# Design review: a nanobody against a ricin B-type lectin domain from Dendrothele bispora

The target is a Ricin B lectin domain-containing protein from the fungus Dendrothele bispora, and the sequence shown may be only one domain of it. The binder is a nanobody, a single antibody domain that usually meets its target through three loops, CDR1 to CDR3. Each chain is numbered sequentially from its first residue.

Target sequence: MSTDAHVALPPGIYSVRSSESTPRGLVNPSSDGAQFYVATVNTASLNQQFLINGIGTFTAMDTASFAFATLPSVVNALVTRANTEEGWIINVQKNPNGTFTGPIMTKDTKKNYWGLNGNNVQLQDSPYNWTFVLL
Starting binder sequence: DVQLVESGGGLVQAGGSLGLSCAASGTIFNVYVMGWYRQAPGKQREMVATSMNDGTTQYADSAKGRFTISRDNAKNTVYLQMNSLKPEDTAVYYCNYLSISGSRRASLYWGQGTQVTVSS

Predicted starting complex, target first:
Amino acid sequence: MSTDAHVALPPGIYSVRSSESTPRGLVNPSSDGAQFYVATVNTASLNQQFLINGIGTFTAMDTASFAFATLPSVVNALVTRANTEEGWIINVQKNPNGTFTGPIMTKDTKKNYWGLNGNNVQLQDSPYNWTFVLL
Amino acid sequence: DVQLVESGGGLVQAGGSLGLSCAASGTIFNVYVMGWYRQAPGKQREMVATSMNDGTTQYADSAKGRFTISRDNAKNTVYLQMNSLKPEDTAVYYCNYLSISGSRRASLYWGQGTQVTVSS
């Protein structure tokens, strides 16, 4: 029997949280080209608010910049603030509390996922779950 | 360049209704998101409602069932109808627009804000 109900993440403005025991919030860095990172959740901070559209583009609500990794995507590539649009595959399960959980996968290769190295977001070859909180 | 101007704010009694509008001056293309934020004294600015060009809307929990966002793309205008107002809705309300230009650069615009005061 199957209870798995993965769906594409609905478009919306989200706080994006790590799956650590104390979740941290995804942060758009202050400089073009700088690496995305996680920090203490603050949903009022515009740099922790992300418009995620139907093709999986992350647009940060503080700068209108995007989450990007240089193509072709590879393990350990950095996820950075950029003015270059990139779509990501985000298939999630809806949680009972109304949030969504799932990995963020590269669209070009379908082989790599957002993960954490310390505070910093980079690509890895195994799934890592993020929690998407609709604001 | 582009300027957003809110209107419709004012003083209203609790339980009352108020309609806000926000219009863009100047040339703006491909407005993807039109939204409303608010900031009460001593609090951080918070999202109230957003409207995406595909018809998707999003509301803060405090606004659901009471507030309705709508937009007129031909006029580059966004509206917020606020019903069943409470004193805790007292805030400066800001509109914002996110556009994506033909050069694929996203731009974010904010209005100057309009005061809404709800008396008990």

All the structures and outcomes described here were computed by a structure prediction model, and no experiment has checked them.

The site on the target was largely nonpolar. In the starting model, the binder's CDR1 residues Y32 and V33 lay against target L51, and Y32 also met target N53. From CDR2, T50 touched target I13, M52 covered P11, G12 and L51, and Q58 hydrogen-bonded to the backbone of I13 and L135 while resting on I13 and L134. CDR3 supplied L98 against T59 and A64, R105 paired with N83, A106 on A64 and F66, and L108 beside M61 and D62. The binder's framework contributed too: Y37 and W110 met target L46, Y37 also hydrogen-bonded to Q49, Q44 met A44, and M47 met L135.

1. The first variant carried two CDR2 mutations, M to W at position 52 and Q to N at position 58. M52 had covered target P11, G12 and L51, and Q58 had held the backbone of I13 and L135. The variant was inferior by the score, by a large margin, so the starting design stayed the current lead. The model gave no trustworthy placement for either new residue. Tryptophan's bulk and asparagine's shorter reach are both possible causes, and this pair could not separate them.

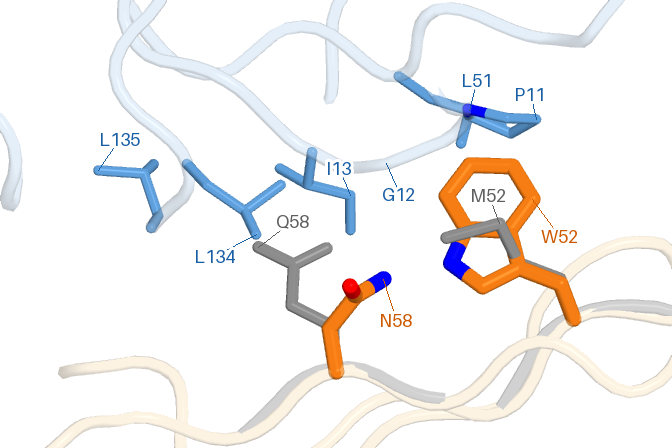
M52W and Q58N laid onto the earlier design's pose, with the old side chains in gray, the new ones in orange and target residues P11, G12, I13, L51, L134 and L135 in blue. Dashes in these pictures mark polar contacts in a single prediction; the description keeps to bonds found in a majority of the models.

2. The next variant changed L to I at position 108, in CDR3, where the leucine had rested on target M61 and D62. It came out ahead in the prediction and became the current lead. I108 kept M61 but exchanged acidic D62 for nonpolar A64, which probably suited a greasy side chain better. Nearby, the binder's L98 moved from A64 to M61.

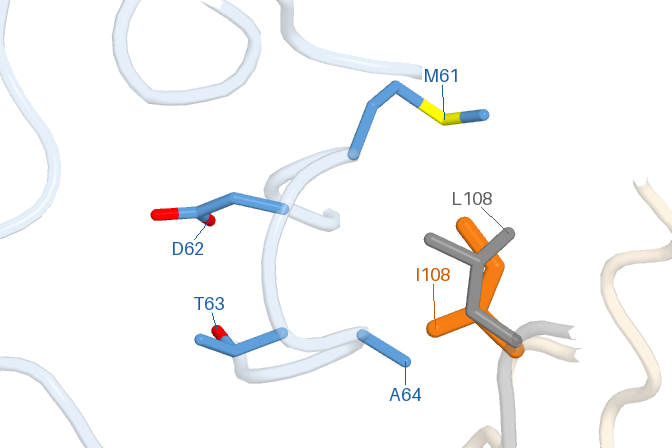
L108I beside target residues M61, D62, T63 and A64.

3. This variant had one mutation, M to W at position 52. In the current lead, M52 touched target G12 and L51 from CDR2. The change was predicted to impair binding badly, and the lead was kept. Again the new side chain had no dependable position, so its contacts could not be read. With Q58 intact this time, tryptophan alone was enough for a large predicted loss, likely because it is too bulky for this spot.

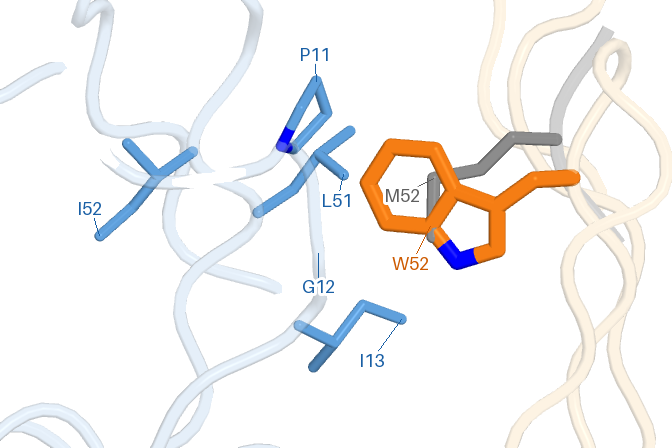
M52W near target residues P11, G12, I13, L51 and I52.

4. Two neighboring CDR2 mutations came next, M to L at position 52 and N to S at position 53. M52 had touched target G12 and L51, while the binder's N53 had no steady partner on the target. The variant was superior by the score and became the current lead. L52 held L51 and met P11 in place of G12. S53 remained without a steady contact. A compact nonpolar side chain probably fits between P11 and L51, but the two mutations were never tested apart, so the gain belongs to the pair.

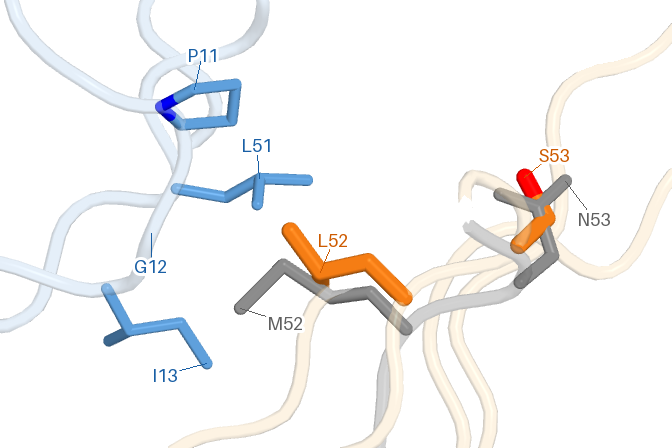
M52L and N53S near target residues P11, G12, I13 and L51.

5. Position 59, at the end of CDR2, went from Y to H. The tyrosine had made only a glancing contact with target L135. The variant was level with the current lead in the prediction and did not replace it. H59 had no steady contact, and the binder's Q58 no longer rested on L135. With so little touching the target before or after, this position probably had little to lose.

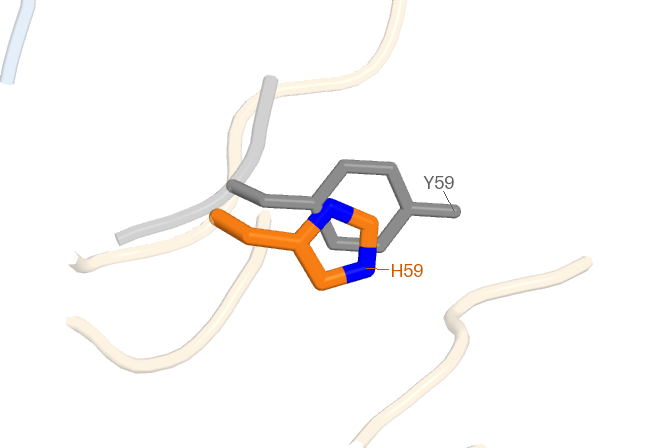
Y59H, with no target residue close enough to be drawn.

6. Two CDR3 mutations were paired here, L to P at position 98 and I to Y at position 108. L98 had lain against target L51 and M61, and I108 against M61. The variant fell far behind in the prediction, and the lead stayed. Neither new residue was placed with confidence. Proline stiffens the backbone and tyrosine is larger and more polar than isoleucine, so either might have been at fault.

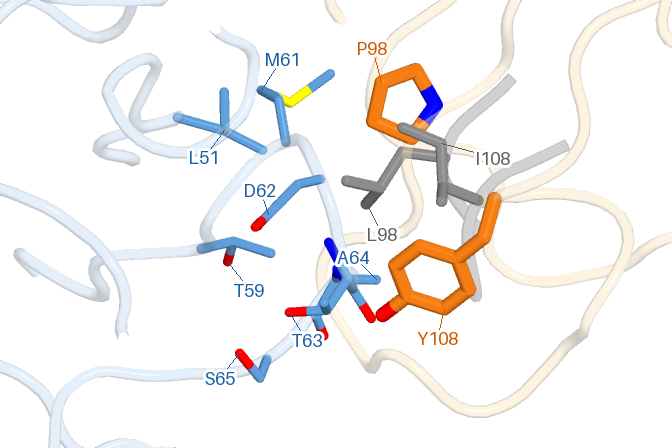
L98P and I108Y laid onto the earlier design's pose, near target residues L51, T59, M61, D62, T63, A64 and S65.

7. The following variant changed R to I at position 104 in CDR3. The arginine had formed a salt bridge with target E85. By the score the variant was about equal to the current lead, which was retained. I104 only grazed target F66 and N83, and the binder's Q58 lost its contact with L135. Giving up a charge pair without a clear predicted penalty suggests that this salt bridge added little.

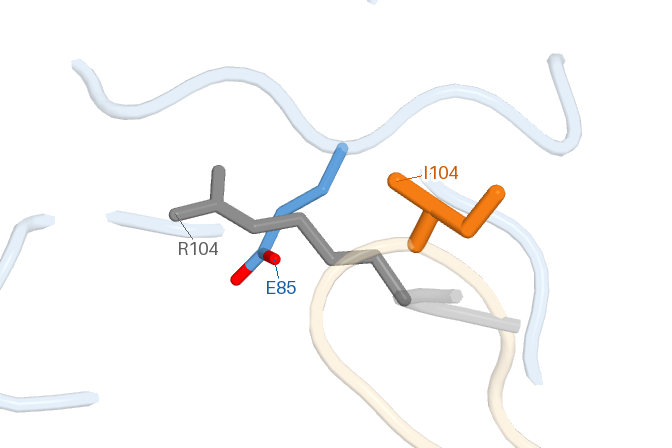
R104I near target residue E85.

8. Proline was tried again at position 98 in place of L, this time with I to L at position 108. In the lead, L98 touched target L51 and M61, and I108 touched M61. The variant was predicted to bind far worse, and the lead was unchanged. The binder settled in a different pose: P98 met L51, T59 and M61, while L108 moved to P11. Leucine at 108 had been tolerated in the starting design, so the proline is the likelier problem, though it was never tested alone.

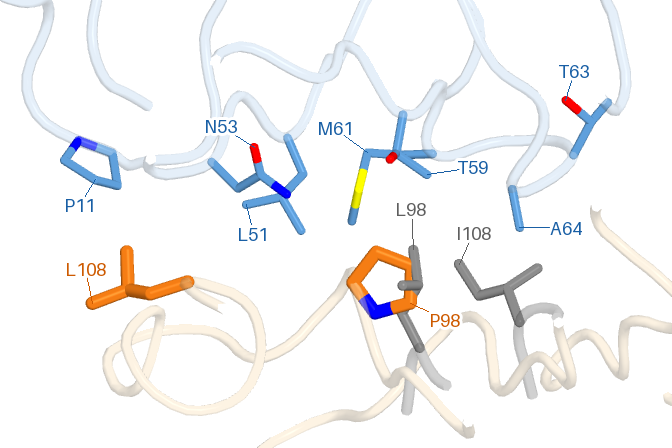
L98P and I108L near target residues P11, L51, N53, T59, M61, T63 and A64.

9. Two more CDR2 mutations were combined, D to V at position 54 and T to A at position 56. Both original residues had just brushed target P11. The variant scored about the same as the current lead and was not adopted. V54 and A56 had no steady contacts, while the binder's Q58 gained G12 and lost L135. These positions probably sit too far out at the edge for side-chain chemistry to matter much.

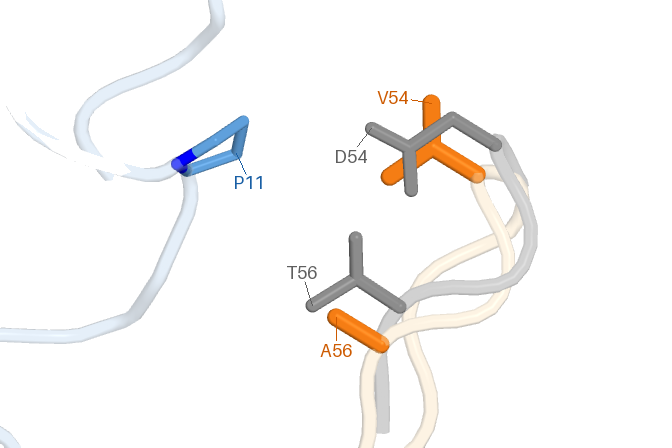
D54V and T56A near target residue P11.

10. In CDR1, V was changed to L at position 33. The valine had rested on target L51. This variant came out ahead in the prediction and became the current lead. L33 kept L51 and added I13 and M61, and its extra length likely let it cover more of this nonpolar patch. In CDR3, the salt bridge from R104 to E85 disappeared, while R105 gained a hydrogen bond to N83.

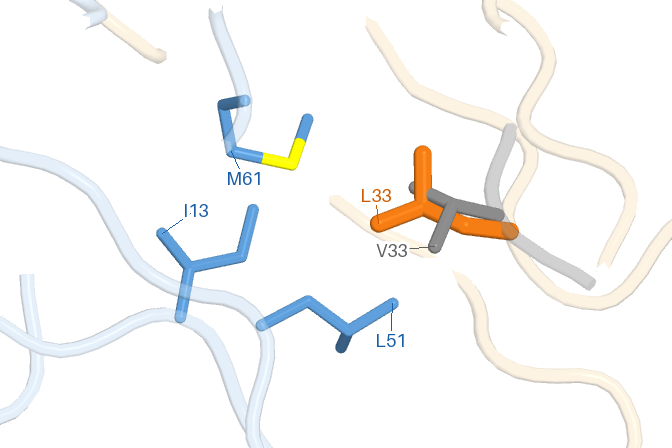
V33L near target residues I13, L51 and M61.

11. Position 108 was revisited with I to H. The isoleucine had been in contact with target M61 and A64. The variant was inferior by the score, again by a wide margin, and the lead held. H108 kept both neighbors and even added a hydrogen bond to the backbone of M61. A polar ring among nonpolar side chains may have cost more than that bond returned.

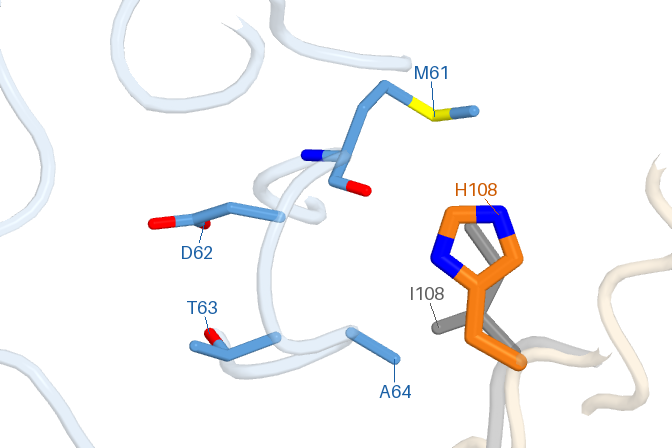
I108H near target residues M61, D62, T63 and A64.

12. Q to S at position 58 in CDR2 was joined with G to F at position 102 in CDR3. Q58 had hydrogen-bonded to the backbone of target I13 and L135 and lain against I13, L134 and L135, while G102 only skimmed E85. The pair was predicted to impair binding severely, and the lead was kept. S58 retained only the bond to L135, probably because serine is too short to do glutamine's work. F102 found no steady contact. Elsewhere, L52 lost L51 and R105 lost its bond to N83, although R104 regained E85. The share of each mutation is unknown.

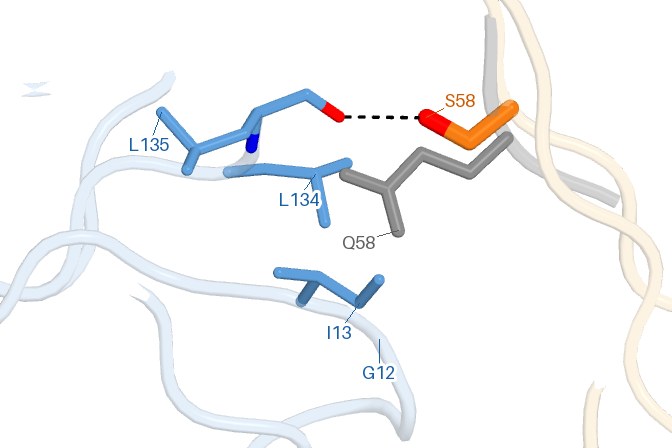
The Q58S mutation near target residues G12, I13, L134 and L135.

13. The next mutation was S to Q at position 107 in CDR3, where the serine had lightly touched target A64. The variant matched the current lead in the prediction, with no clear difference, and was set aside. Q107 touched A64 just as lightly, and the binder's L98 picked up a contact with A64. The longer polar side chain apparently found nothing new to hold.

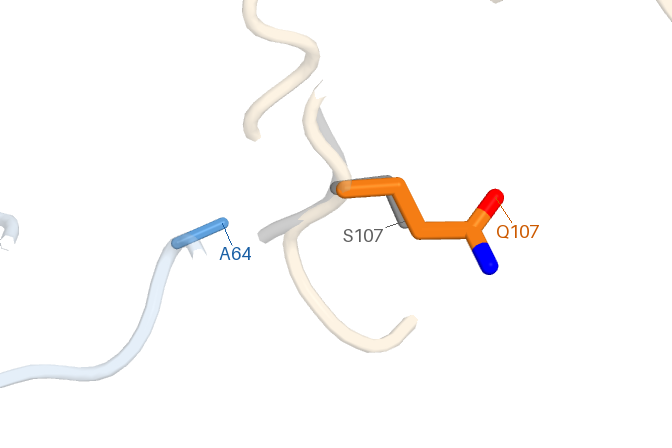
S107Q near target residue A64.

14. Two CDR3 residues changed together, L to V at position 98 and R to I at position 105. L98 had covered target L51, T59 and M61, and R105 had both touched N83 and hydrogen-bonded to it. The variant came out far behind in the prediction, leaving the lead in place. Neither new residue had a reliable position. Valine is smaller than leucine and isoleucine cannot replace the arginine's hydrogen bond, but the pair does not show which loss mattered.

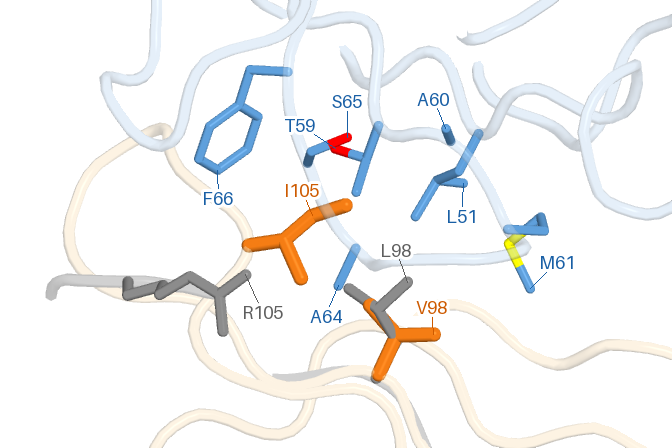
L98V and R105I laid onto the earlier design's pose, near target residues L51, T59, A60, M61, A64, S65 and F66.

15. This variant changed R to Y at position 105 alone. The arginine had contacted target N83 and hydrogen-bonded to it. By the score the result was roughly even with the current lead, which was kept. Y105 made only faint contact with F66 and N83. The contacts do not explain why losing the hydrogen bond cost so little.

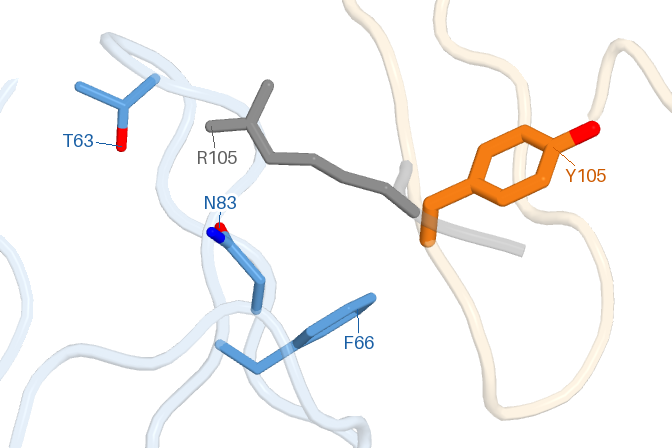
R105Y near target residues T63, F66 and N83.

16. In CDR2, T was changed to R at position 50, where the threonine had rested on target I13. The variant was predicted to bind far worse, and the lead stayed. The binder took up another pose, in which R50 hydrogen-bonded to N83 and to the backbone of T63 but also lay close to target R81, another positive charge. A long charged side chain probably could not take threonine's place beside nonpolar I13.

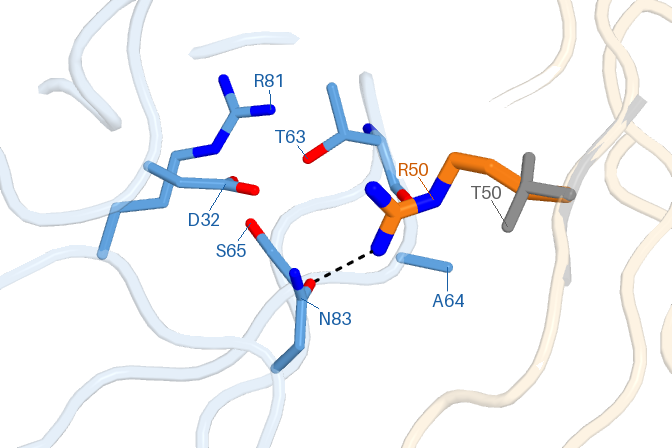
T50R, with the old binder laid onto the new pose, near target residues D32, T63, A64, S65, R81 and N83.

17. Position 59 was tried once more, with Y to M. The tyrosine had barely reached target L135. The variant was on a par with the current lead in the prediction and did not displace it. M59 made the same faint contact, which again fits a position at the margin of the interface.

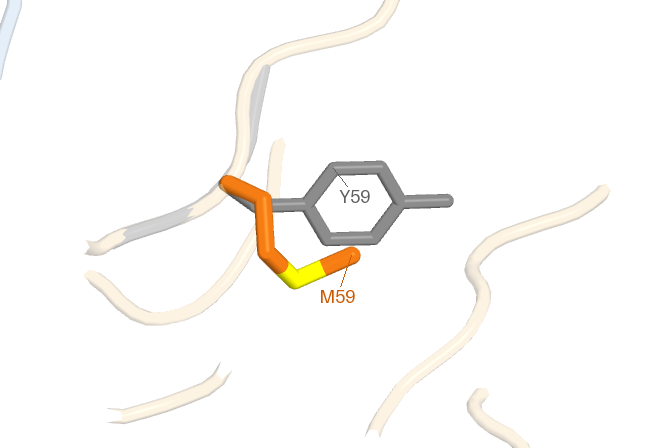
Y59M, with no target residue close enough to be drawn.

The best design overall was therefore the variant from paragraph 10, which carried V33L, M52L, N53S and L108I. It was predicted to bind far better than the starting design, and its modelled interface was confident.

Final binder sequence: DVQLVESGGGLVQAGGSLGLSCAASGTIFNVYLMGWYRQAPGKQREMVATSLSDGTTQYADSAKGRFTISRDNAKNTVYLQMNSLKPEDTAVYYCNYLSISGSRRASIYWGQGTQVTVSS

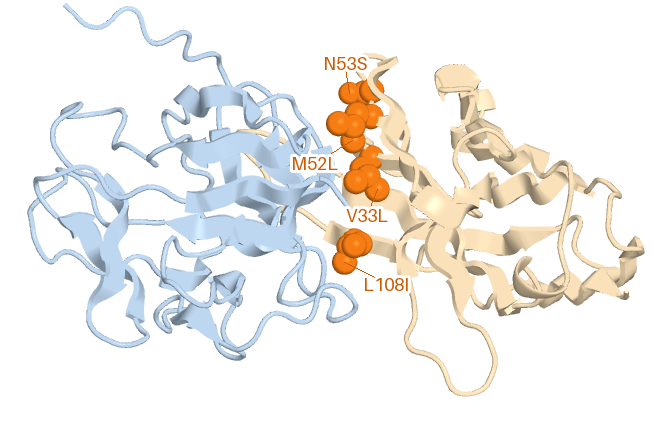
The whole final complex, with the target in pale blue, the binder in pale orange and the side chains that differ from the start as orange spheres.

For this target, the predictions favor a nonpolar core of well-sized side chains. Binder position 33 wants a leucine that spans target I13, L51 and M61. Position 52 wants a compact nonpolar residue against P11 and L51; leucine did well there, though only alongside N53S, and tryptophan should be avoided. Position 108 favors isoleucine against M61 and A64 over leucine, and histidine did badly.

Position 98 appears to need its leucine against L51, T59 and M61. Proline and valine both appeared in much weaker predictions, but always with a second mutation. Position 50 favors a small residue such as threonine beside I13, not arginine.

Position 58 is the main polar anchor. Its glutamine reaches the backbone of I13 and L135, and both shorter replacements came with large predicted losses, though never alone. Position 105 is more forgiving, since tyrosine did about as well as arginine. The predictions show little to gain from the single changes tried at 59, 104 and 107, or from the paired change at 54 and 56.